The target is a peptidase S53 activation domain-containing protein from unclassified Theionarchaea, possibly a single domain of it.

Target sequence: MKKFEEISAEVILKSQSGRSLADTDVITAENIDEFMPTAETISEAKRHLQELGFTVVQSGVTLTIMGKLERFKEVFKVEMTLEKDEQTGNVAVHSEGESVIPDSLKNVVENVVFLGPPELF

Starting binder sequence: SSSEERFSELLAKFINRLQRFFRERRKKGKLKIDEKDAKYWIIILAFLLAQHGLSNEEIGEELLEKVIKMLKEGHSLEEALNFIREYFNQ

This is the structural model for those sequences.
């Protein structure tokens, strides 16, 4: 059985205004730009994540990154395990505690959402 | 900038639609992730859908409704996200 070597995560970037879509109740076409990261924020986040050893597989308003589970645990100071559902074969990531955003990312990253390994076809 | 205005409009539209859907699911006891995680998932899904909708708004809207249908049918948020990604990698 092949061991799962990498997992993915979605990275939520900080907005130019400092306001978060996650904290805002009313979103319109007129106000949504206040919640978008700048191109500079996207570029800086990508560079720092690559320096931390992650692969950036998609960039935009959020970033999709991949890396080894141990790297995520080390960088984000979080305990994580992979659990396989023996009936479905699906693998889920379980984490304990809140992730800590490292200093090099604090100005550009709002949050990280951990996902399991990429699904096989 | 015209493309940026269309992206902003699509993103707002898709965020609001997903917010409404998640709100309905929580009221019915069918959404088990916490509220903060749900908000981040809404952002993730809406962004990806709006990004694809820039090439064709009608396709973005169709994918949004397909994602909602998948979630109603019991597919996971991760499955819905992967569906969107794979649609445009063909």
């Amino acid at each position: 059985m092949k061991k799962f070597e990498e997992i993915s995560a979605e990275v939520i970037l900080k907005s130019q205004s400092g306001r978060s879509l996650a904290d805002t109740d009313v979103i319109t076409a007129e106000n949504i730009d206040e919640f978008m990261p700048t191109a500079e924020t996207i570029s800086e986040a990508k560079r720092h994540l690559q320096e931390l050893g992650f692969t950036v597989v998609q960039s935009g308003v959020t970033l999709t990154i991949m890396g080894k589970l141990e790297r995520f645990k080390e960088v984000f100071k979080v305990e994580m395990t992979l659990e396989k559902d023996e009936q479905t074969g699906n693998v889920a990531v379980h984490s304990e505690g809140e992730s800590v955003i490292p200093d090099s990312l604090k100005n550009v990253v709002e949050n990280v959402v951990f996902l399991g390994p990429p699904e096989l076809f | 900038s015209s493309s940026e205005e269309r992206f902003s409009e699509l993103l707002a539209k898709f965020i609001n639609r997903l917010q409404r859907f998640f709100r309905e699911r929580r009221k019915k006891g069918k959404l088990k992730i916490d509220e903060k995680d749900a908000k981040y998932w809404i952002i993730i899904l809406a962004f990806l859908l709006a990004q694809h909708g820039l090439s064709n708004e009608e396709i973005g809207e169709e994918l949004l409704e397909k994602v909602i249908k998948m979630l109603k049918e019991g597919h996971s948020l991760e499955e819905a996200l992967n569906f969107i990604r794979e649609y445009f990698n063909q």

The structures and the effect of every mutation are inferred from computer predictions, not measured.

Round 1 makes the mutation A12Q in helix 1 of the binder, and the design ranks far lower than the start. The small alanine rests against target T28. With glutamine there is no reliable prediction of how the two proteins meet, so no new contacts can be read. A long polar side chain may be hard to accommodate this close to the target. The starting design remains the running best.

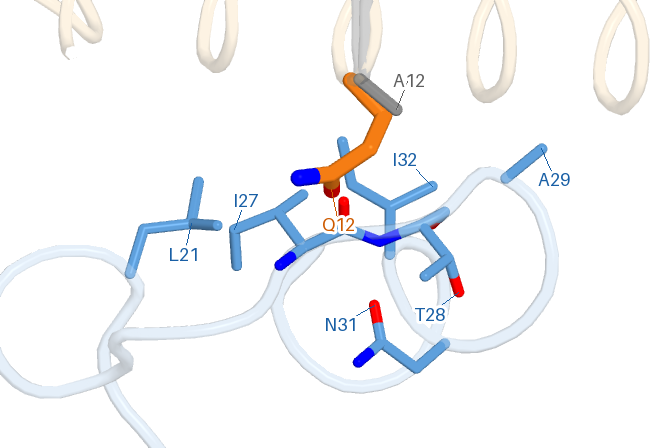
A12Q laid onto the earlier design's pose, with the old side chain in gray, the new one in orange and target residues, including I27, T28, A29 and I32, in blue. Throughout, dashed lines are the polar contacts of just the one model drawn; only those that persist from model to model count as bonds in the text.

Round 2 tries I43M in helix 2, which ranks lower and is dropped. Isoleucine lies against both L21 and A22 of the target, whereas methionine keeps only L21. Helix 1 also gives up two contacts, from binder F7 to target V61 and from binder E9 to target A29. Both side chains are hydrophobic, so the difference probably lies in shape, with compact, branched isoleucine fitting better than flexible methionine.

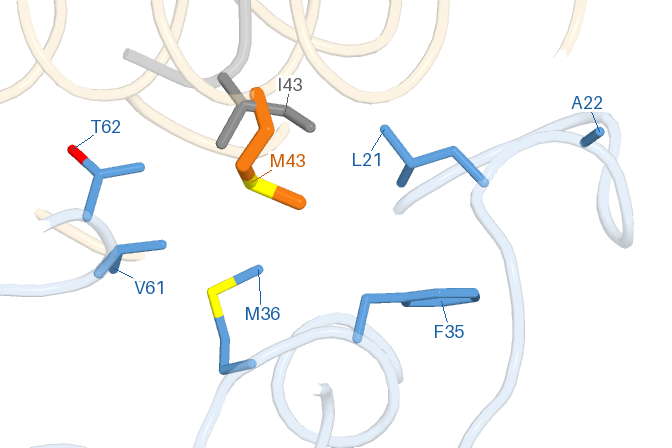
I43M beside target L21, A22 and V61.

Round 3 brings K39R, also in helix 2, and the design ranks higher. Arginine keeps the lysine's packing against target A22 and its hydrogen bond to that residue's backbone, then adds a salt bridge with target D25. Binder K36 also engages, touching target A22 and pairing with D23. Arginine's longer reach and broad charged tip seem to suit this acidic stretch. K39R is carried forward.

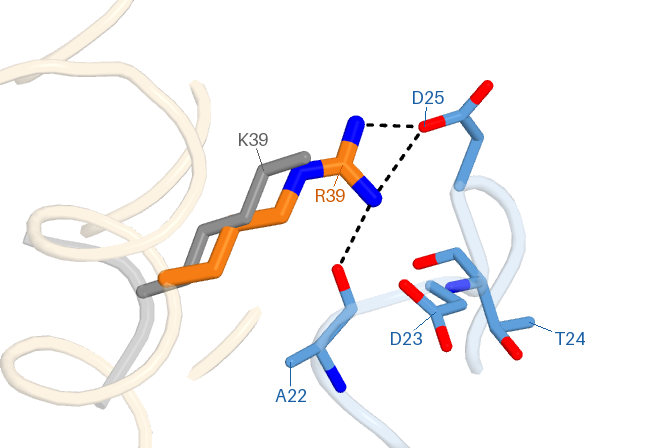
K39R with target A22, D23, T24 and D25.

In round 4, Y40L at the next position ranks lower than the running best. The tyrosine contacts target I12, A22, E110 and N111 and hydrogen bonds to E110. Leucine, smaller and without a hydroxyl, touches only target N111 and V113, and binder K36 loses its new contacts too. The site appears to favor a broad ring with a polar tip, and tyrosine stays.

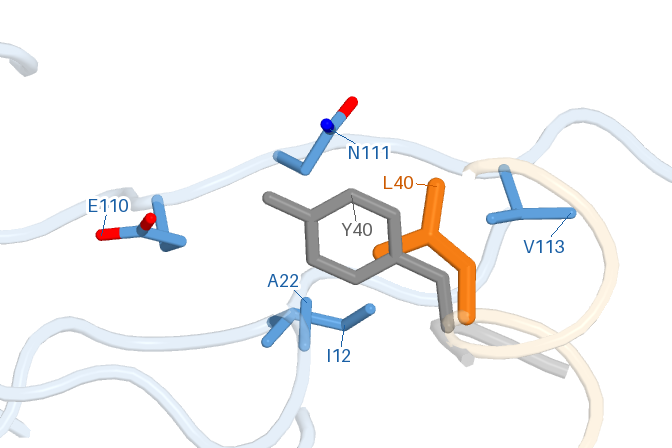
Y40L among target I12, A22, E110, N111 and V113.

Round 5 introduces N82S in helix 4, leaving the rank about the same. Asparagine leans on target E119, while the shorter serine makes no lasting contact. That interaction seems to contribute little, and the mutation is not kept.

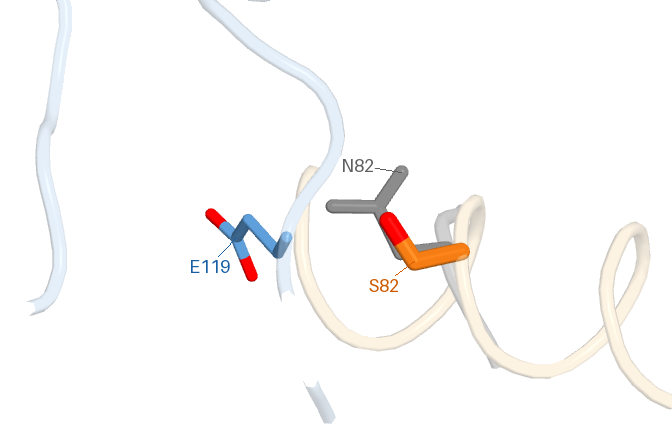
N82S near target E119.

With F7L in helix 1, round 6 ranks about level with the running best. Phenylalanine sits against target V61, whereas leucine only grazes target M36. Losing the ring's contact costs no clear ground, which suggests that this position plays a minor part. The binder keeps F7.

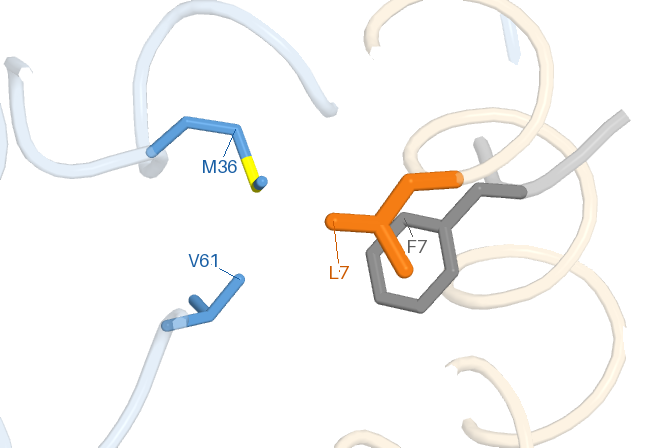
F7L with target M36 and V61.

Round 7 tests L11I, a turn further along helix 1, and the rank hardly moves. Leucine and isoleucine both nestle against target I32 and M36. This hydrophobic patch apparently accepts either branching pattern in a side chain of the same size. The running best is unchanged.

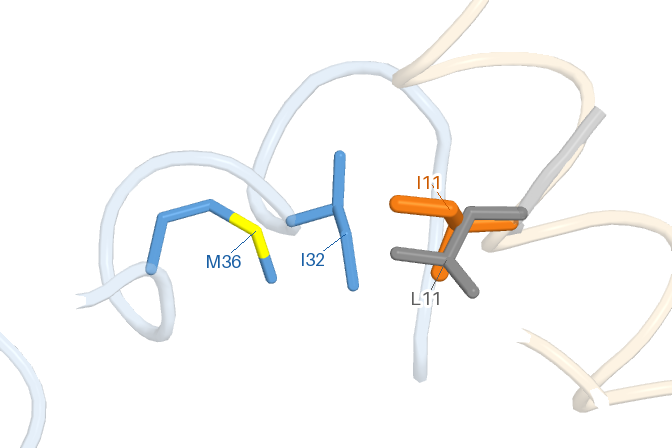
L11I alongside target I32 and M36.

Round 8 places I44H in helix 2, and the design ranks far lower. Isoleucine lies across E10, I12 and V113 on the target's strands. The histidine variant yields no trustworthy arrangement of the complex, so its contacts are unknown. A plausible reading is that a flat, polar ring is a poor substitute for an aliphatic side chain against target I12 and V113. The mutation is discarded.

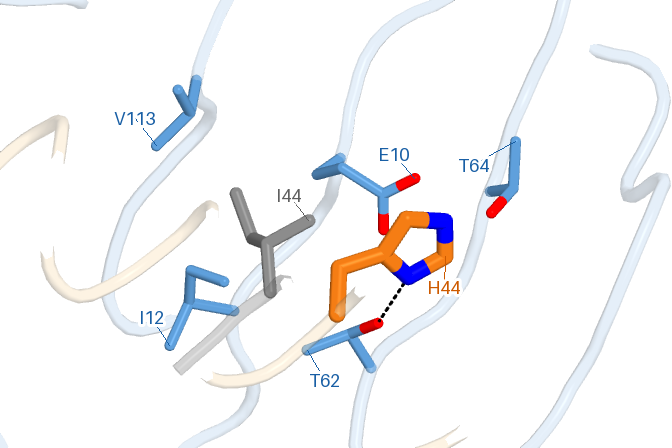
I44H with target E10, I12, T62, T64 and V113.

Round 9 combines E78Q and L81Y in helix 4, and together they rank higher. Both original residues touch target L115. Glutamine, which removes a negative charge, instead hydrogen bonds to the backbone of target V93. Tyrosine retains the L115 contact and extends to target E10, adding both packing and a hydrogen bond. Binder R85 also gains a hydrogen bond to target Q58. The added polar contacts may explain the improvement, but neither mutation is tested alone, so the credit cannot be divided. Both join the running best.

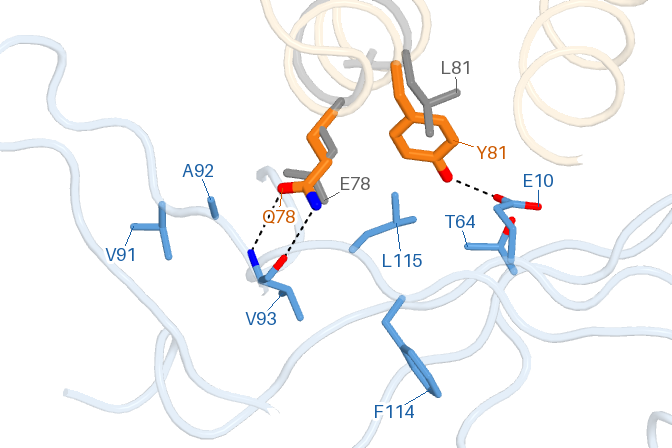
E78Q and L81Y with target residues including E10, A92, V93 and L115.

In round 10, the helix 2 mutation F47N ranks higher. Phenylalanine rests on the target's loop at G60 and V61. Asparagine instead hydrogen bonds to the backbone of target S59 and V61, and also to T62. Binder Q51 now touches and hydrogen bonds to target S59, and binder L11 reaches target V61, although the bond from binder R85 to target Q58 is lost.

An amide can both donate and accept hydrogen bonds, so it probably satisfies backbone groups that a phenyl ring can only cover. F47N is carried forward with K39R, E78Q and L81Y.

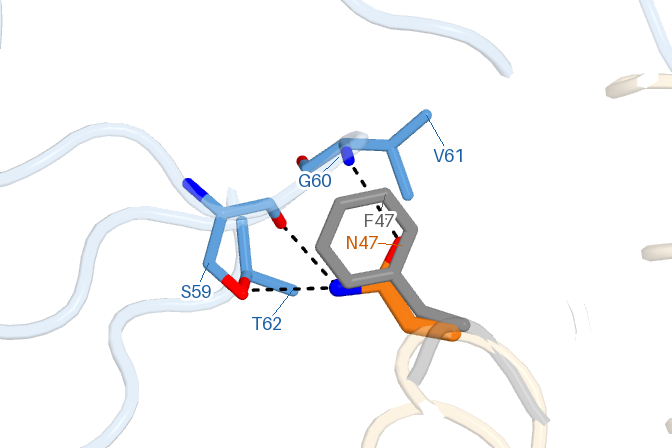
F47N beside target S59, G60, V61 and T62.

Round 11 pairs K32D with H75K, and the design ranks about the same. Both positions lie in binder loops, and neither holds a contact with the target before or after. Even a charge reversal seems to matter little away from the interface. Neither mutation is retained.

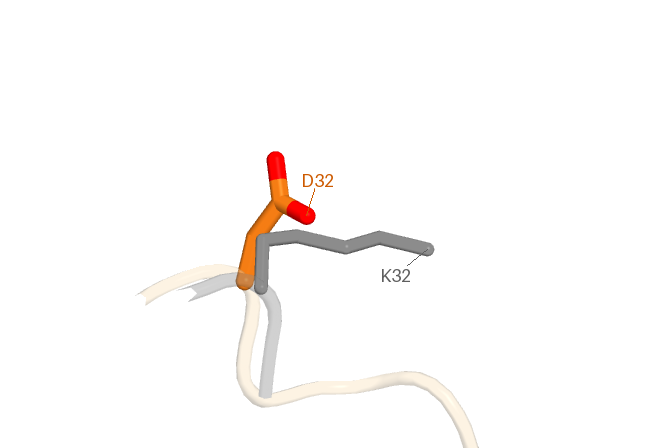
K32D, with no target residue close enough to be drawn.

Round 12 returns to N82S, now on the updated running best, and the rank is essentially unchanged. Here the asparagine only brushes target E119, and serine has no steady partner. This agrees with round 5 in suggesting that binder position 82 does little at the interface. Asparagine remains.

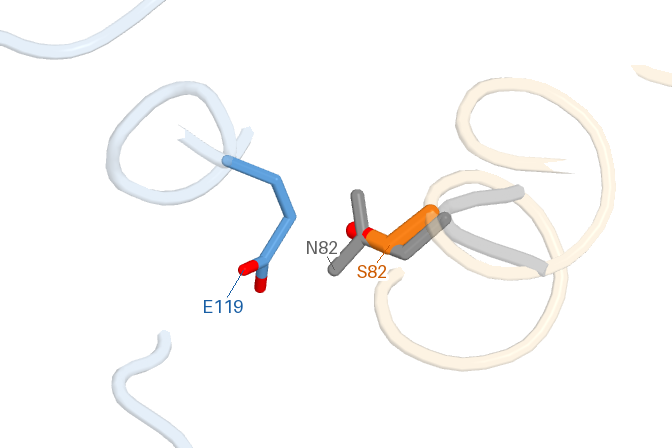
N82S and target E119.

Round 13 makes Q51L in helix 2, which ranks lower. Glutamine hydrogen bonds to target S59 and lies against S59 and G60. Leucine's side chain cannot form that bond and touches target Q58 instead. Among other shifts, binder N47 loses its bond to the target S59 backbone, and binder F7 moves from target V61 to M36. The amides at binder positions 47 and 51, a helical turn apart, may support each other in holding this loop. Q51 stays.

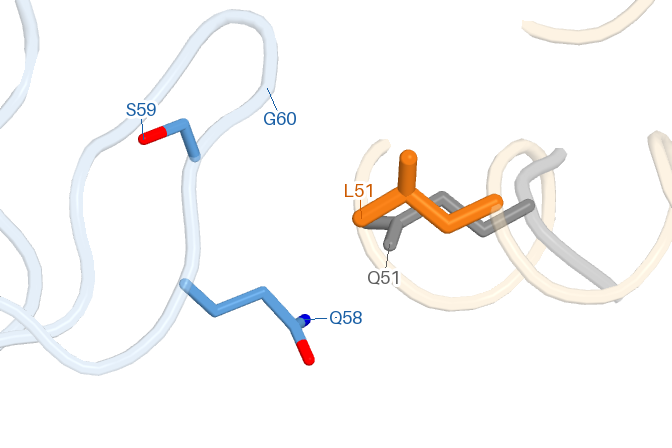
Q51L near target Q58, S59 and G60.

The mutation in round 14 is N47Q, and the design ranks lower. Glutamine keeps the hydrogen bond to target T62 and touches V61, but loses the backbone bonds to S59 and V61. Binder Q51 also lets go of target S59, and binder L11 of target V61. The amide is the same, so the extra methylene likely carries it out of register with the backbone. Asparagine, which ranks above both phenylalanine and glutamine here, is retained.

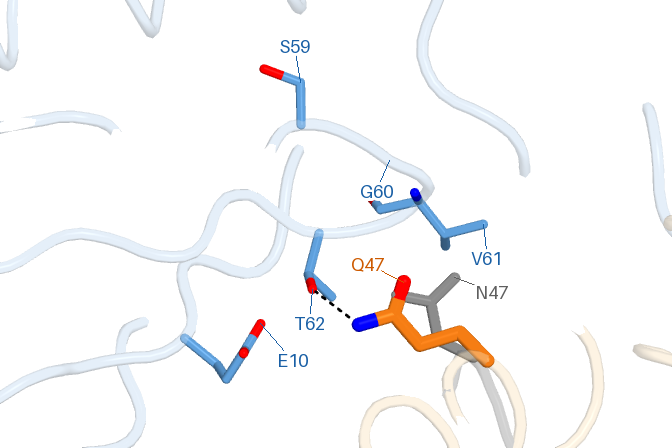
N47Q with target E10, S59, G60, V61 and T62.

Round 15 applies F7L and R39H together, and the pair ranks lower. Leucine gives up the contact with target V61 and finds no stable replacement. Histidine still touches target A22, but lacks arginine's hydrogen bonds to the A22 and T24 backbone and its salt bridge with D25. Binder K36 also trades target D23 for E98. Because F7L alone makes little difference in round 6, the shorter, mostly uncharged histidine is the likelier cause, though that comparison uses an earlier design. Both mutations are dropped.

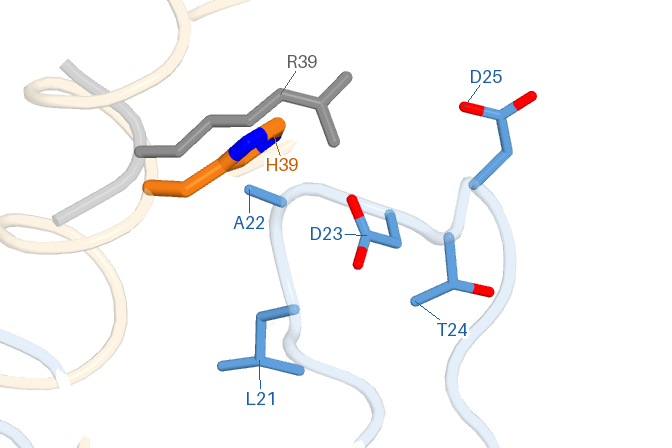
R39H beside target L21, A22, D23, T24 and D25.

Round 16 tries A12I in helix 1, which ranks about even with the running best. Where alanine touches only target T28, isoleucine reaches I27, T28, A29 and I32. Meanwhile binder L11 loses target I32 and binder I15 loses target L21, so gains and losses may cancel. Since a larger residue is tolerated, bulk alone is unlikely to explain round 1, and glutamine's polarity or longer shape is a better candidate. Alanine is kept.

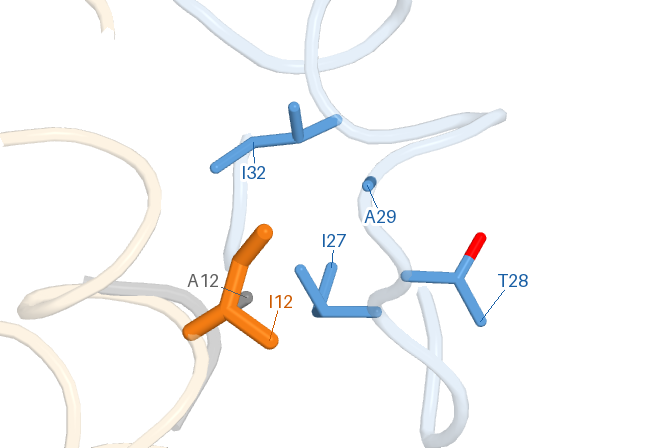
A12I among target I27, T28, A29 and I32.

The best design overall is the one from round 10, carrying K39R, F47N, E78Q and L81Y. It ranks far higher than the start, and its interface is predicted with confidence.

Final binder sequence: SSSEERFSELLAKFINRLQRFFRERRKKGKLKIDEKDARYWIIILANLLAQHGLSNEEIGEELLEKVIKMLKEGHSLQEAYNFIREYFNQ

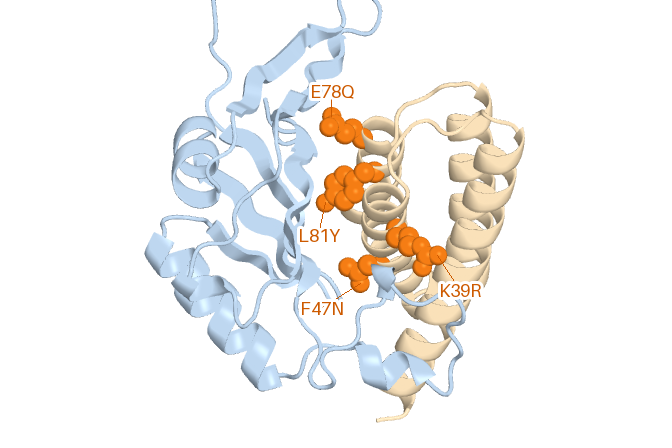
The whole final complex, with the target in pale blue, the binder in pale orange and the side chains that differ from the start as orange spheres.

Against this target, the predictions favor a binder whose helix 2 matches several different surfaces. For the acidic stretch around target D23 and D25, they favor arginine at binder position 39, accompanied by K36. In the middle of the helix, they favor tyrosine at 40 to reach target E110, and branched hydrophobic residues at 43 and 44, with I43 against target L21 and A22 and I44 against target I12 and V113. Facing target S59 to T62, they favor amides of suitable length, asparagine at binder position 47 and glutamine at 51.

The other contacting helices extend this interface. On helix 4, binder Q78 and Y81 are favored as a pair, bonding to the target's V93 backbone and to E10. On helix 1, nonpolar residues serve, with leucine or isoleucine at 11 and alanine or isoleucine at 12. The changes tried at binder positions 7, 32, 75 and 82 offer no predicted gain.

The substitutions most to avoid are glutamine at binder position 12 and histidine at 44, both of which put a polar group where a nonpolar side chain meets the target. The predictions also disfavor leucine at 40 or 51, methionine at 43, glutamine or phenylalanine at 47, and probably histidine at 39.